# Designing a minibinder for the IF rod domain-containing protein of Ciona intestinalis

Target sequence: MDHHSLSGRAVGSRKWEMQQLMQEFQGLYTEKLHRLDESAAAETEEIIKMKLRIMRSYVADLSEQNEVLAQTIEDIENEANHRVRELERRMSSYLDDRNQVVFKIESLEGEIDLLKQE

Starting binder: MDIEEIIRFFRRYGDDNSEDVAILLLLLSYIRAAERFGGPSPPARERVREIFRRFARRSPRPPDWREIWEMLLRKVDRTFRR

All structures and binding effects described here are computed, and none has been measured.

## Round 1: Arg11 to Leu, Ile51 to Met

These binder mutations reduce predicted binding relative to the starting design, which remains the template, the best design so far. Met51 keeps isoleucine's contacts with target Gln20 and Leu21 but trades Trp16 and Glu17 for Glu24. Position 11 loses only a glancing contact with target Gln71, though either mutation could be responsible.

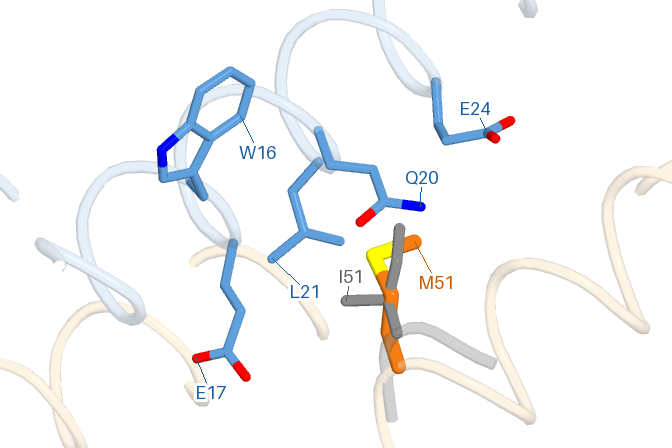
Ile51 to Met, old side chain gray and new orange, with target Trp16, Glu17, Gln20, Leu21 and Glu24 in blue. Here and below, any dashes link polar atoms that lie close in one sampled model; the text counts only contacts that most of the models share.

## Round 2: Glu19 to Arg, Arg47 to Tyr

The pair brings a large predicted loss. In the template, Glu19 forms a salt bridge with target Arg14, and Arg47 with target Glu24. Reversing one charge and removing the other plausibly spoils both pairings, but the variant cannot be placed reliably on the target.

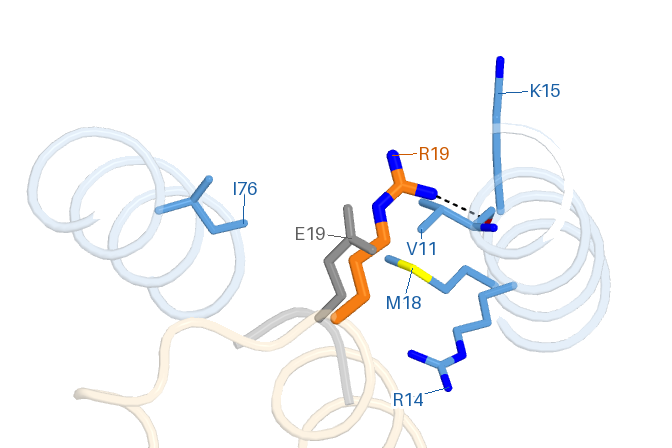
Glu19 to Arg beside target Arg14, Met18 and Ile76.

## Round 3: Leu26 to Phe

This mutation is predicted to weaken binding greatly. Leu26 nestles against target Met18 and Gln65, while the variant yields no dependable complex. A larger, rigid ring may not fit where the branched leucine does.

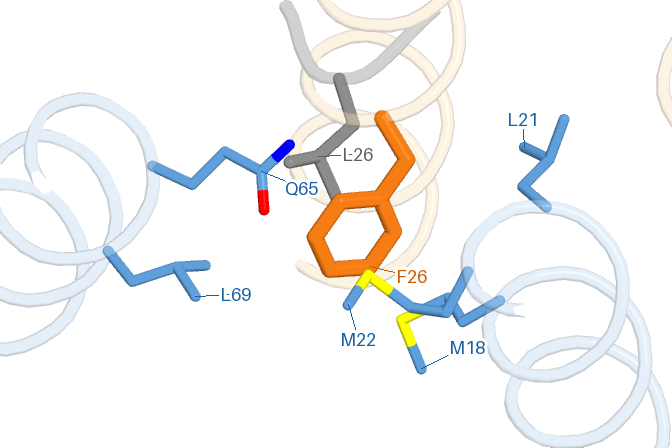
Leu26 to Phe among target Met18, Leu21, Met22 and Gln65.

## Round 4: Ala33 to Val

The variant outperforms the template in silico and replaces it. Ala33, on the binder's second helix, touches only target Phe25, whereas valine also reaches Leu28 and Tyr29. Its added methyl groups probably fill spare room against this hydrophobic patch.

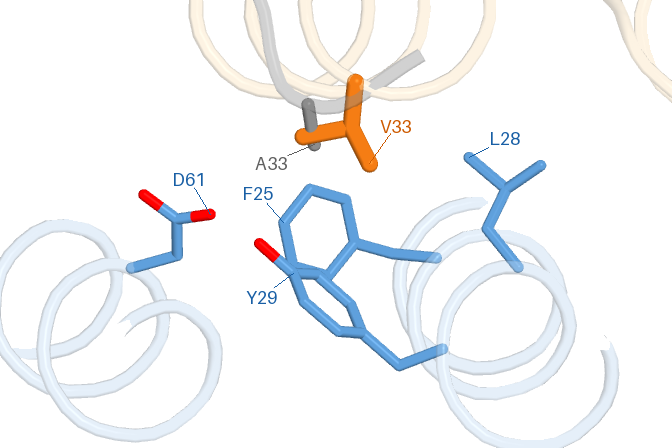
Ala33 to Val against target Phe25, Leu28 and Tyr29.

## Round 5: Glu19 to Tyr, Ala34 to Leu

Predicted binding is sharply reduced. Tyrosine lacks the charge that pairs Glu19 with target Arg14, and leucine may crowd target Leu28, where Ala34 rests. Without a trustworthy model of the complex, both explanations are tentative.

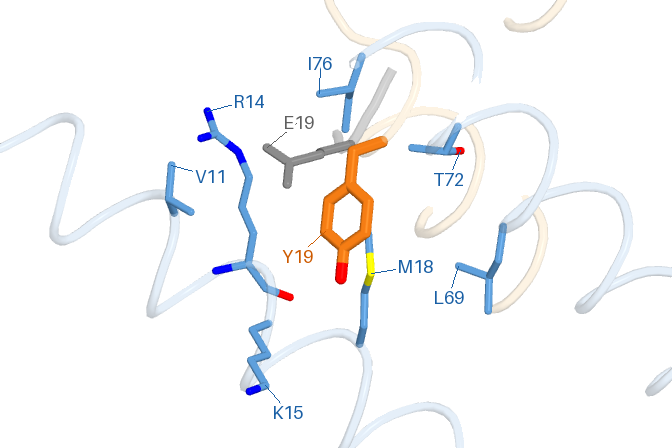
Glu19 to Tyr, overlaid on the earlier complex, near target Arg14, Met18 and Ile76.

## Round 6: Ser41 to Ala

The result is a far poorer predicted binder. Ser41, in a binder loop, only grazes target Glu31, and the variant's placement is uncertain. The contacts do not explain so large an effect.

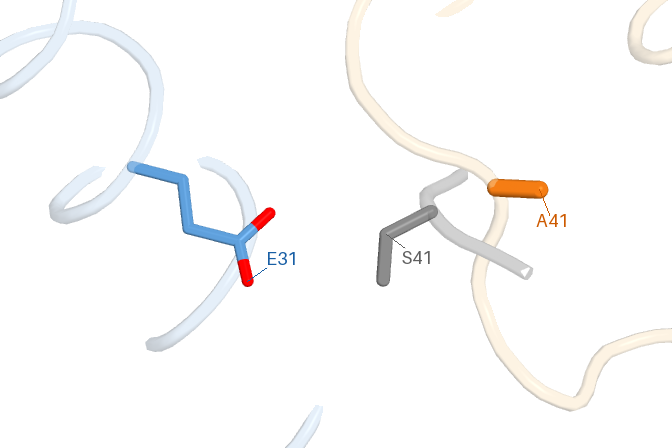
Ser41 to Ala, overlaid on the earlier complex, near target Glu31.

## Round 7: Leu25 to Gln, Arg53 to Asp

Together these give a predicted gain, and both enter the template. Gln25 lies against target Val68 as leucine did, while position 53 has no lasting contact before or after. Elsewhere, binder Ser18 gains hydrogen bonds to target Glu79, and binder Glu19 loses its salt bridge to target Arg14. The benefit may be indirect and cannot be assigned to either mutation.

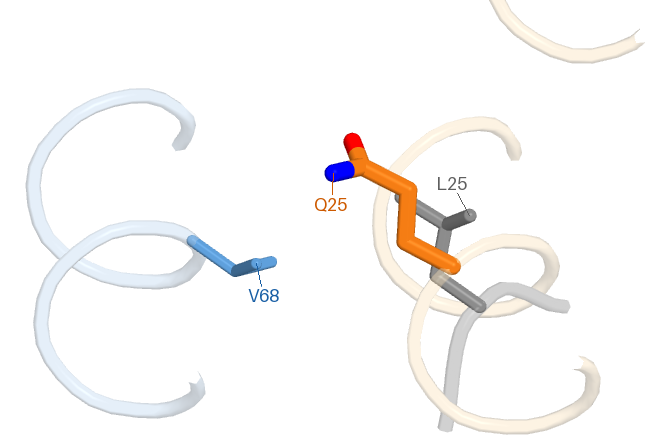
Leu25 to Gln beside target Val68.

## Round 8: Phe37 to Thr, Val48 to Pro

This variant underperforms badly in silico. Phe37 covers target Leu28, Tyr29 and Lys32, whereas the smaller threonine merely brushes Leu28 and Lys32. Pro48 retains valine's contact with target Glu24, but proline lacks a backbone amide hydrogen and may disturb the binder's third helix.

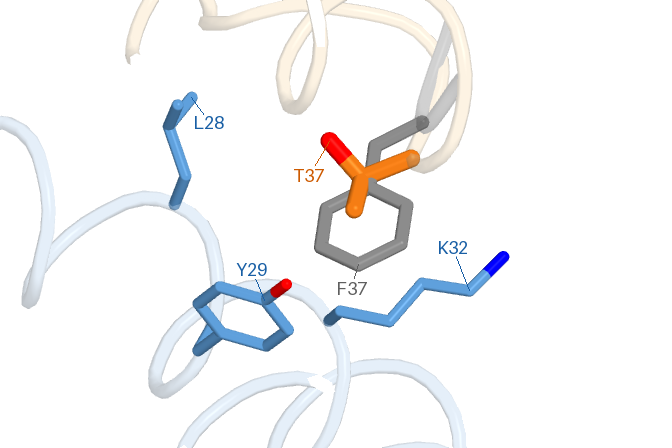
Phe37 to Thr facing target Leu28, Tyr29 and Lys32.

## Round 9: Tyr30 to Asn

Predicted binding is reduced. The tyrosine ring spans target Glu24, Phe25 and Leu28. Asparagine keeps only Phe25 and adds a hydrogen bond to the backbone of target Leu21, which apparently does not repay the lost packing.

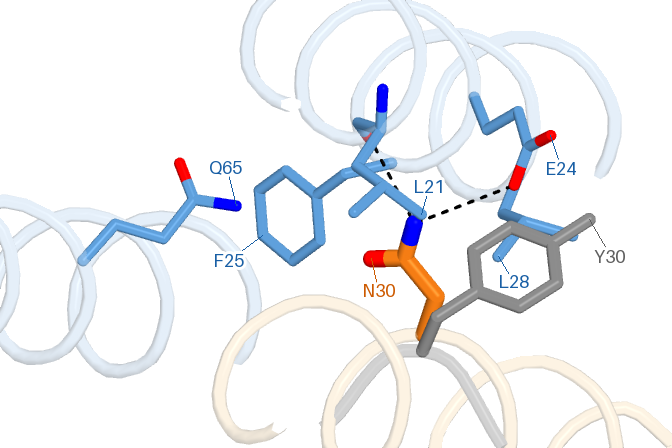
Tyr30 to Asn with target Leu21, Glu24, Phe25 and Leu28.

## Round 10: Asp16 to His, Arg58 to Trp

A large predicted loss follows. In the template, Asp16 forms a salt bridge with target Arg83, and Arg58 with target Glu17. Neither replacement holds a stable contact, so the loss may reflect weaker attachment at both ends of the site.

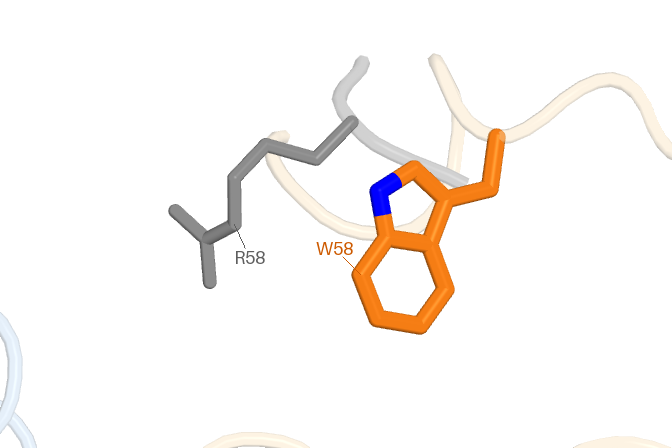
Arg58 to Trp, with the old binder overlaid on the new complex and no target residue near enough to draw.

## Round 11: Gln25 to Asn, Arg32 to Leu

The combination is predicted to weaken binding. Asn25 still meets target Val68, but Leu32 gives up arginine's salt bridges to target Asp61 and Glu64. A hydrocarbon side chain seems ill suited to this acidic patch, although shortening residue 25 may also contribute.

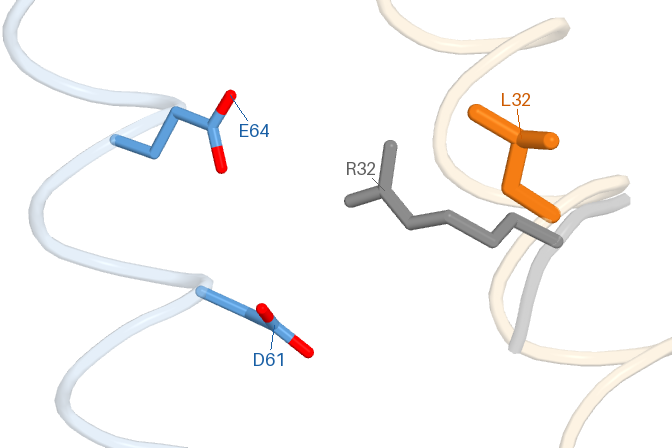
Arg32 to Leu opposite target Asp61 and Glu64.

## Round 12: Tyr30 to Met, Arg54 to Leu

This design is a much poorer predicted binder. It removes the ring lying across target Glu24, Phe25 and Leu28, and the charge linking binder Arg54 to target Glu17. No reliable bound structure emerges, leaving the new contacts unknown.

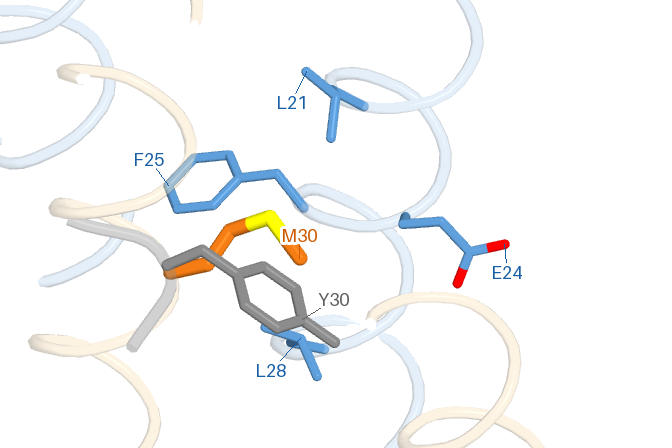
Tyr30 to Met near target Leu21, Glu24, Phe25 and Leu28.

## Round 13: Asp16 to Gln, Ser29 to Val

Predicted binding is essentially unchanged, and the template stays. Val29 settles against target Phe25 and Glu64, which serine hardly reaches, while Gln16 loses the salt bridge to target Arg83. The effects may cancel, or both may be small.

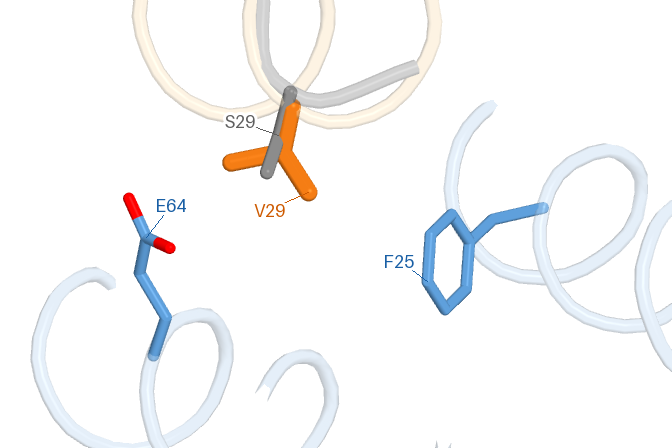
Ser29 to Val beside target Phe25 and Glu64.

## Round 14: Phe37 to Tyr, Arg47 to Lys

The pair underperforms by a wide margin in silico. Tyr37 keeps target Tyr29 and Lys32 but loses Leu28, and the salt bridge from position 47 moves from target Glu24 to Glu17. Binder Ala34 and Val48 also lose contacts, suggesting that even these conservative mutations shift how the helices sit.

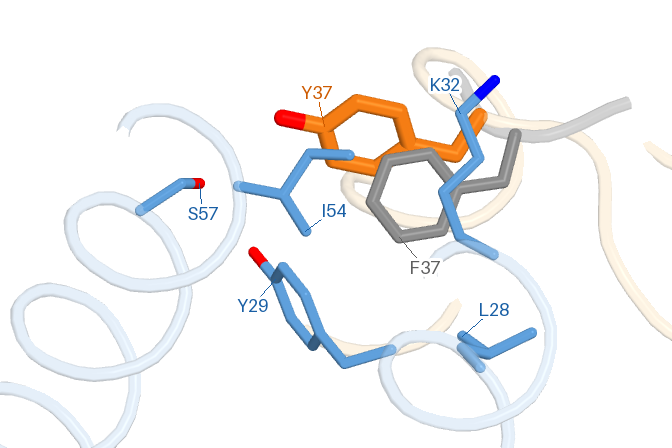
Phe37 to Tyr among target Leu28, Tyr29 and Lys32.

## Round 15: Arg58 to Leu

This mutation produces a predicted loss. Arg58 pairs with target Glu17 and leans on target Arg14, whereas leucine only skims them. The arginine's contacts appear to outweigh any repulsion from the neighbouring positive charge.

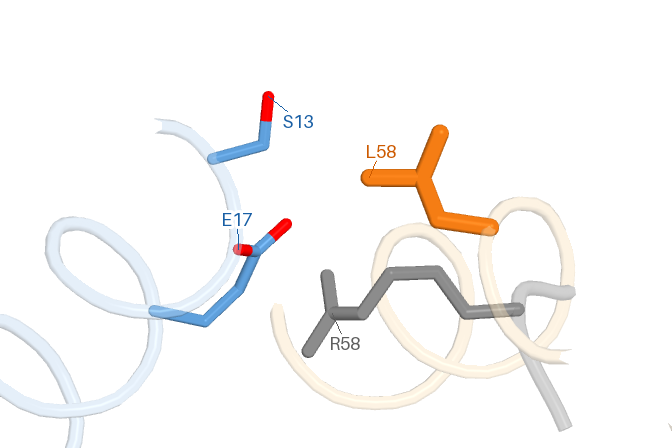
Arg58 to Leu near target Ser13 and Glu17, with the old binder overlaid on the new complex.

## Round 16: Ser29 to Gln, Arg57 to Glu

Predicted binding is improved, and both mutations join the template. Where serine makes little contact, Gln29 fits against target Phe25, Glu64 and Gln65, hydrogen bonding to the latter two and to the backbone of Asp61. Its length and amide offer a likely explanation. Position 57 makes no persistent contact in either form, but its charge reversal could still contribute.

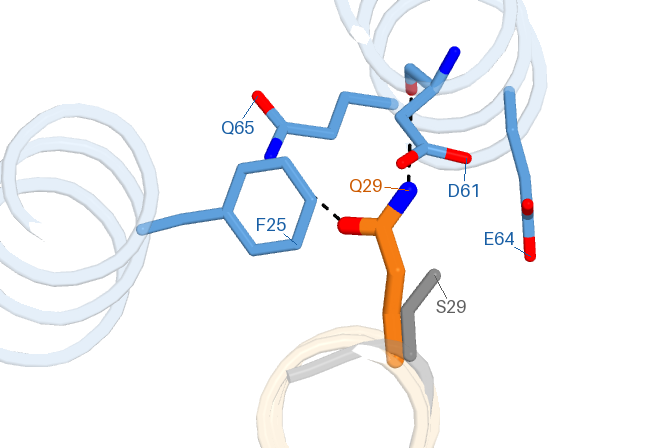
Ser29 to Gln with target Phe25, Asp61, Glu64 and Gln65.

## Round 17: Gln29 to Tyr, Arg58 to Glu

The variant is a poorer predicted binder than the template. Tyr29 keeps the hydrogen bond to target Glu64 but loses those to Asp61 and Gln65, along with the Phe25 contact. Glu58 pairs with target Arg14 in place of Glu17. The new salt bridge apparently fails to offset what is lost.

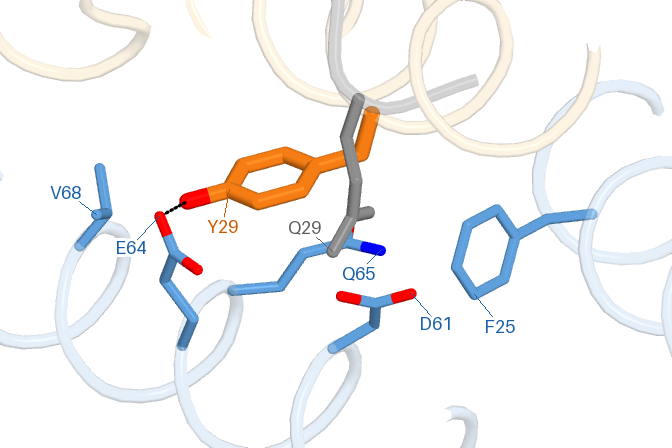
Gln29 to Tyr near target Phe25, Asp61, Glu64 and Gln65.

## Round 18: Asn17 to His, Arg36 to Val

Predicted binding holds about level, so neither mutation is kept. His17, like asparagine, is only marginally in touch with target Glu79. Val36 drops arginine's hydrogen bonds to target Tyr29 and Ser57, which suggests that they add little, unless His17 compensates.

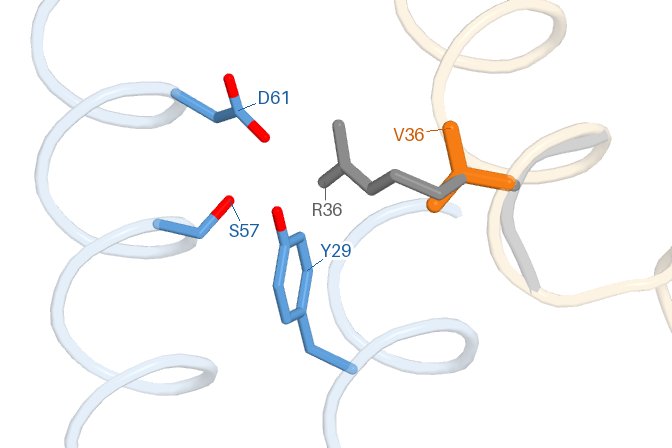
Arg36 to Val opposite target Tyr29, Ser57 and Asp61.

## The final design

The best design is the template from round 16, a far better predicted binder than the start. It carries Leu25 to Gln, Ser29 to Gln, Ala33 to Val, Arg53 to Asp and Arg57 to Glu.

Final binder: MDIEEIIRFFRRYGDDNSEDVAILQLLLQYIRVAERFGGPSPPARERVREIFDRFAERSPRPPDWREIWEMLLRKVDRTFRR

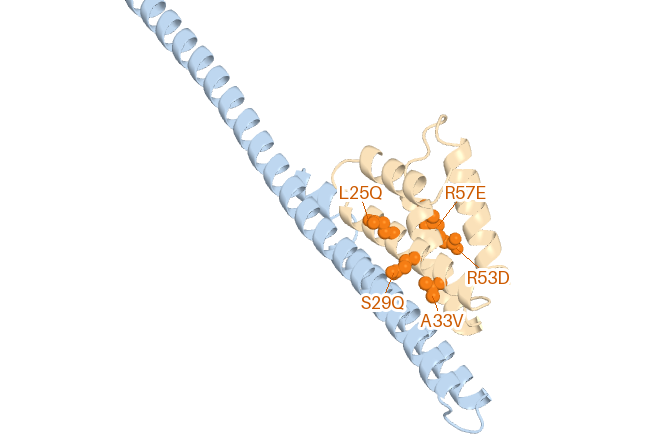
The final complex, target pale blue and binder pale orange, with side chains that differ from the start as orange spheres.

## What this target wants from a binder

The predictions favor a closely fitted hydrophobic face on the binder's second helix. Leu26 meets target Met18, Leu21 and Met22, while binder Tyr30, Val33 and Phe37 cover the patch around target Phe25, Leu28 and Tyr29. Single mutations support leucine over phenylalanine at 26, tyrosine over asparagine at 30, and valine over alanine at 33. Beside this face, glutamine at 29 appears to suit target Asp61, Glu64 and Gln65.

Around that core, the predictions favor arginines facing acidic residues: binder Arg32 with target Asp61 and Glu64, Arg47 with target Glu24, and Arg58 with target Glu17. Only the last is tested alone.

They disfavor alanine in place of binder Ser41, for reasons the contacts leave open. Replacing binder Glu19 or Phe37, enlarging Ala34 and putting proline at 48 also look best avoided, although each of those predicted losses is shared with a second mutation.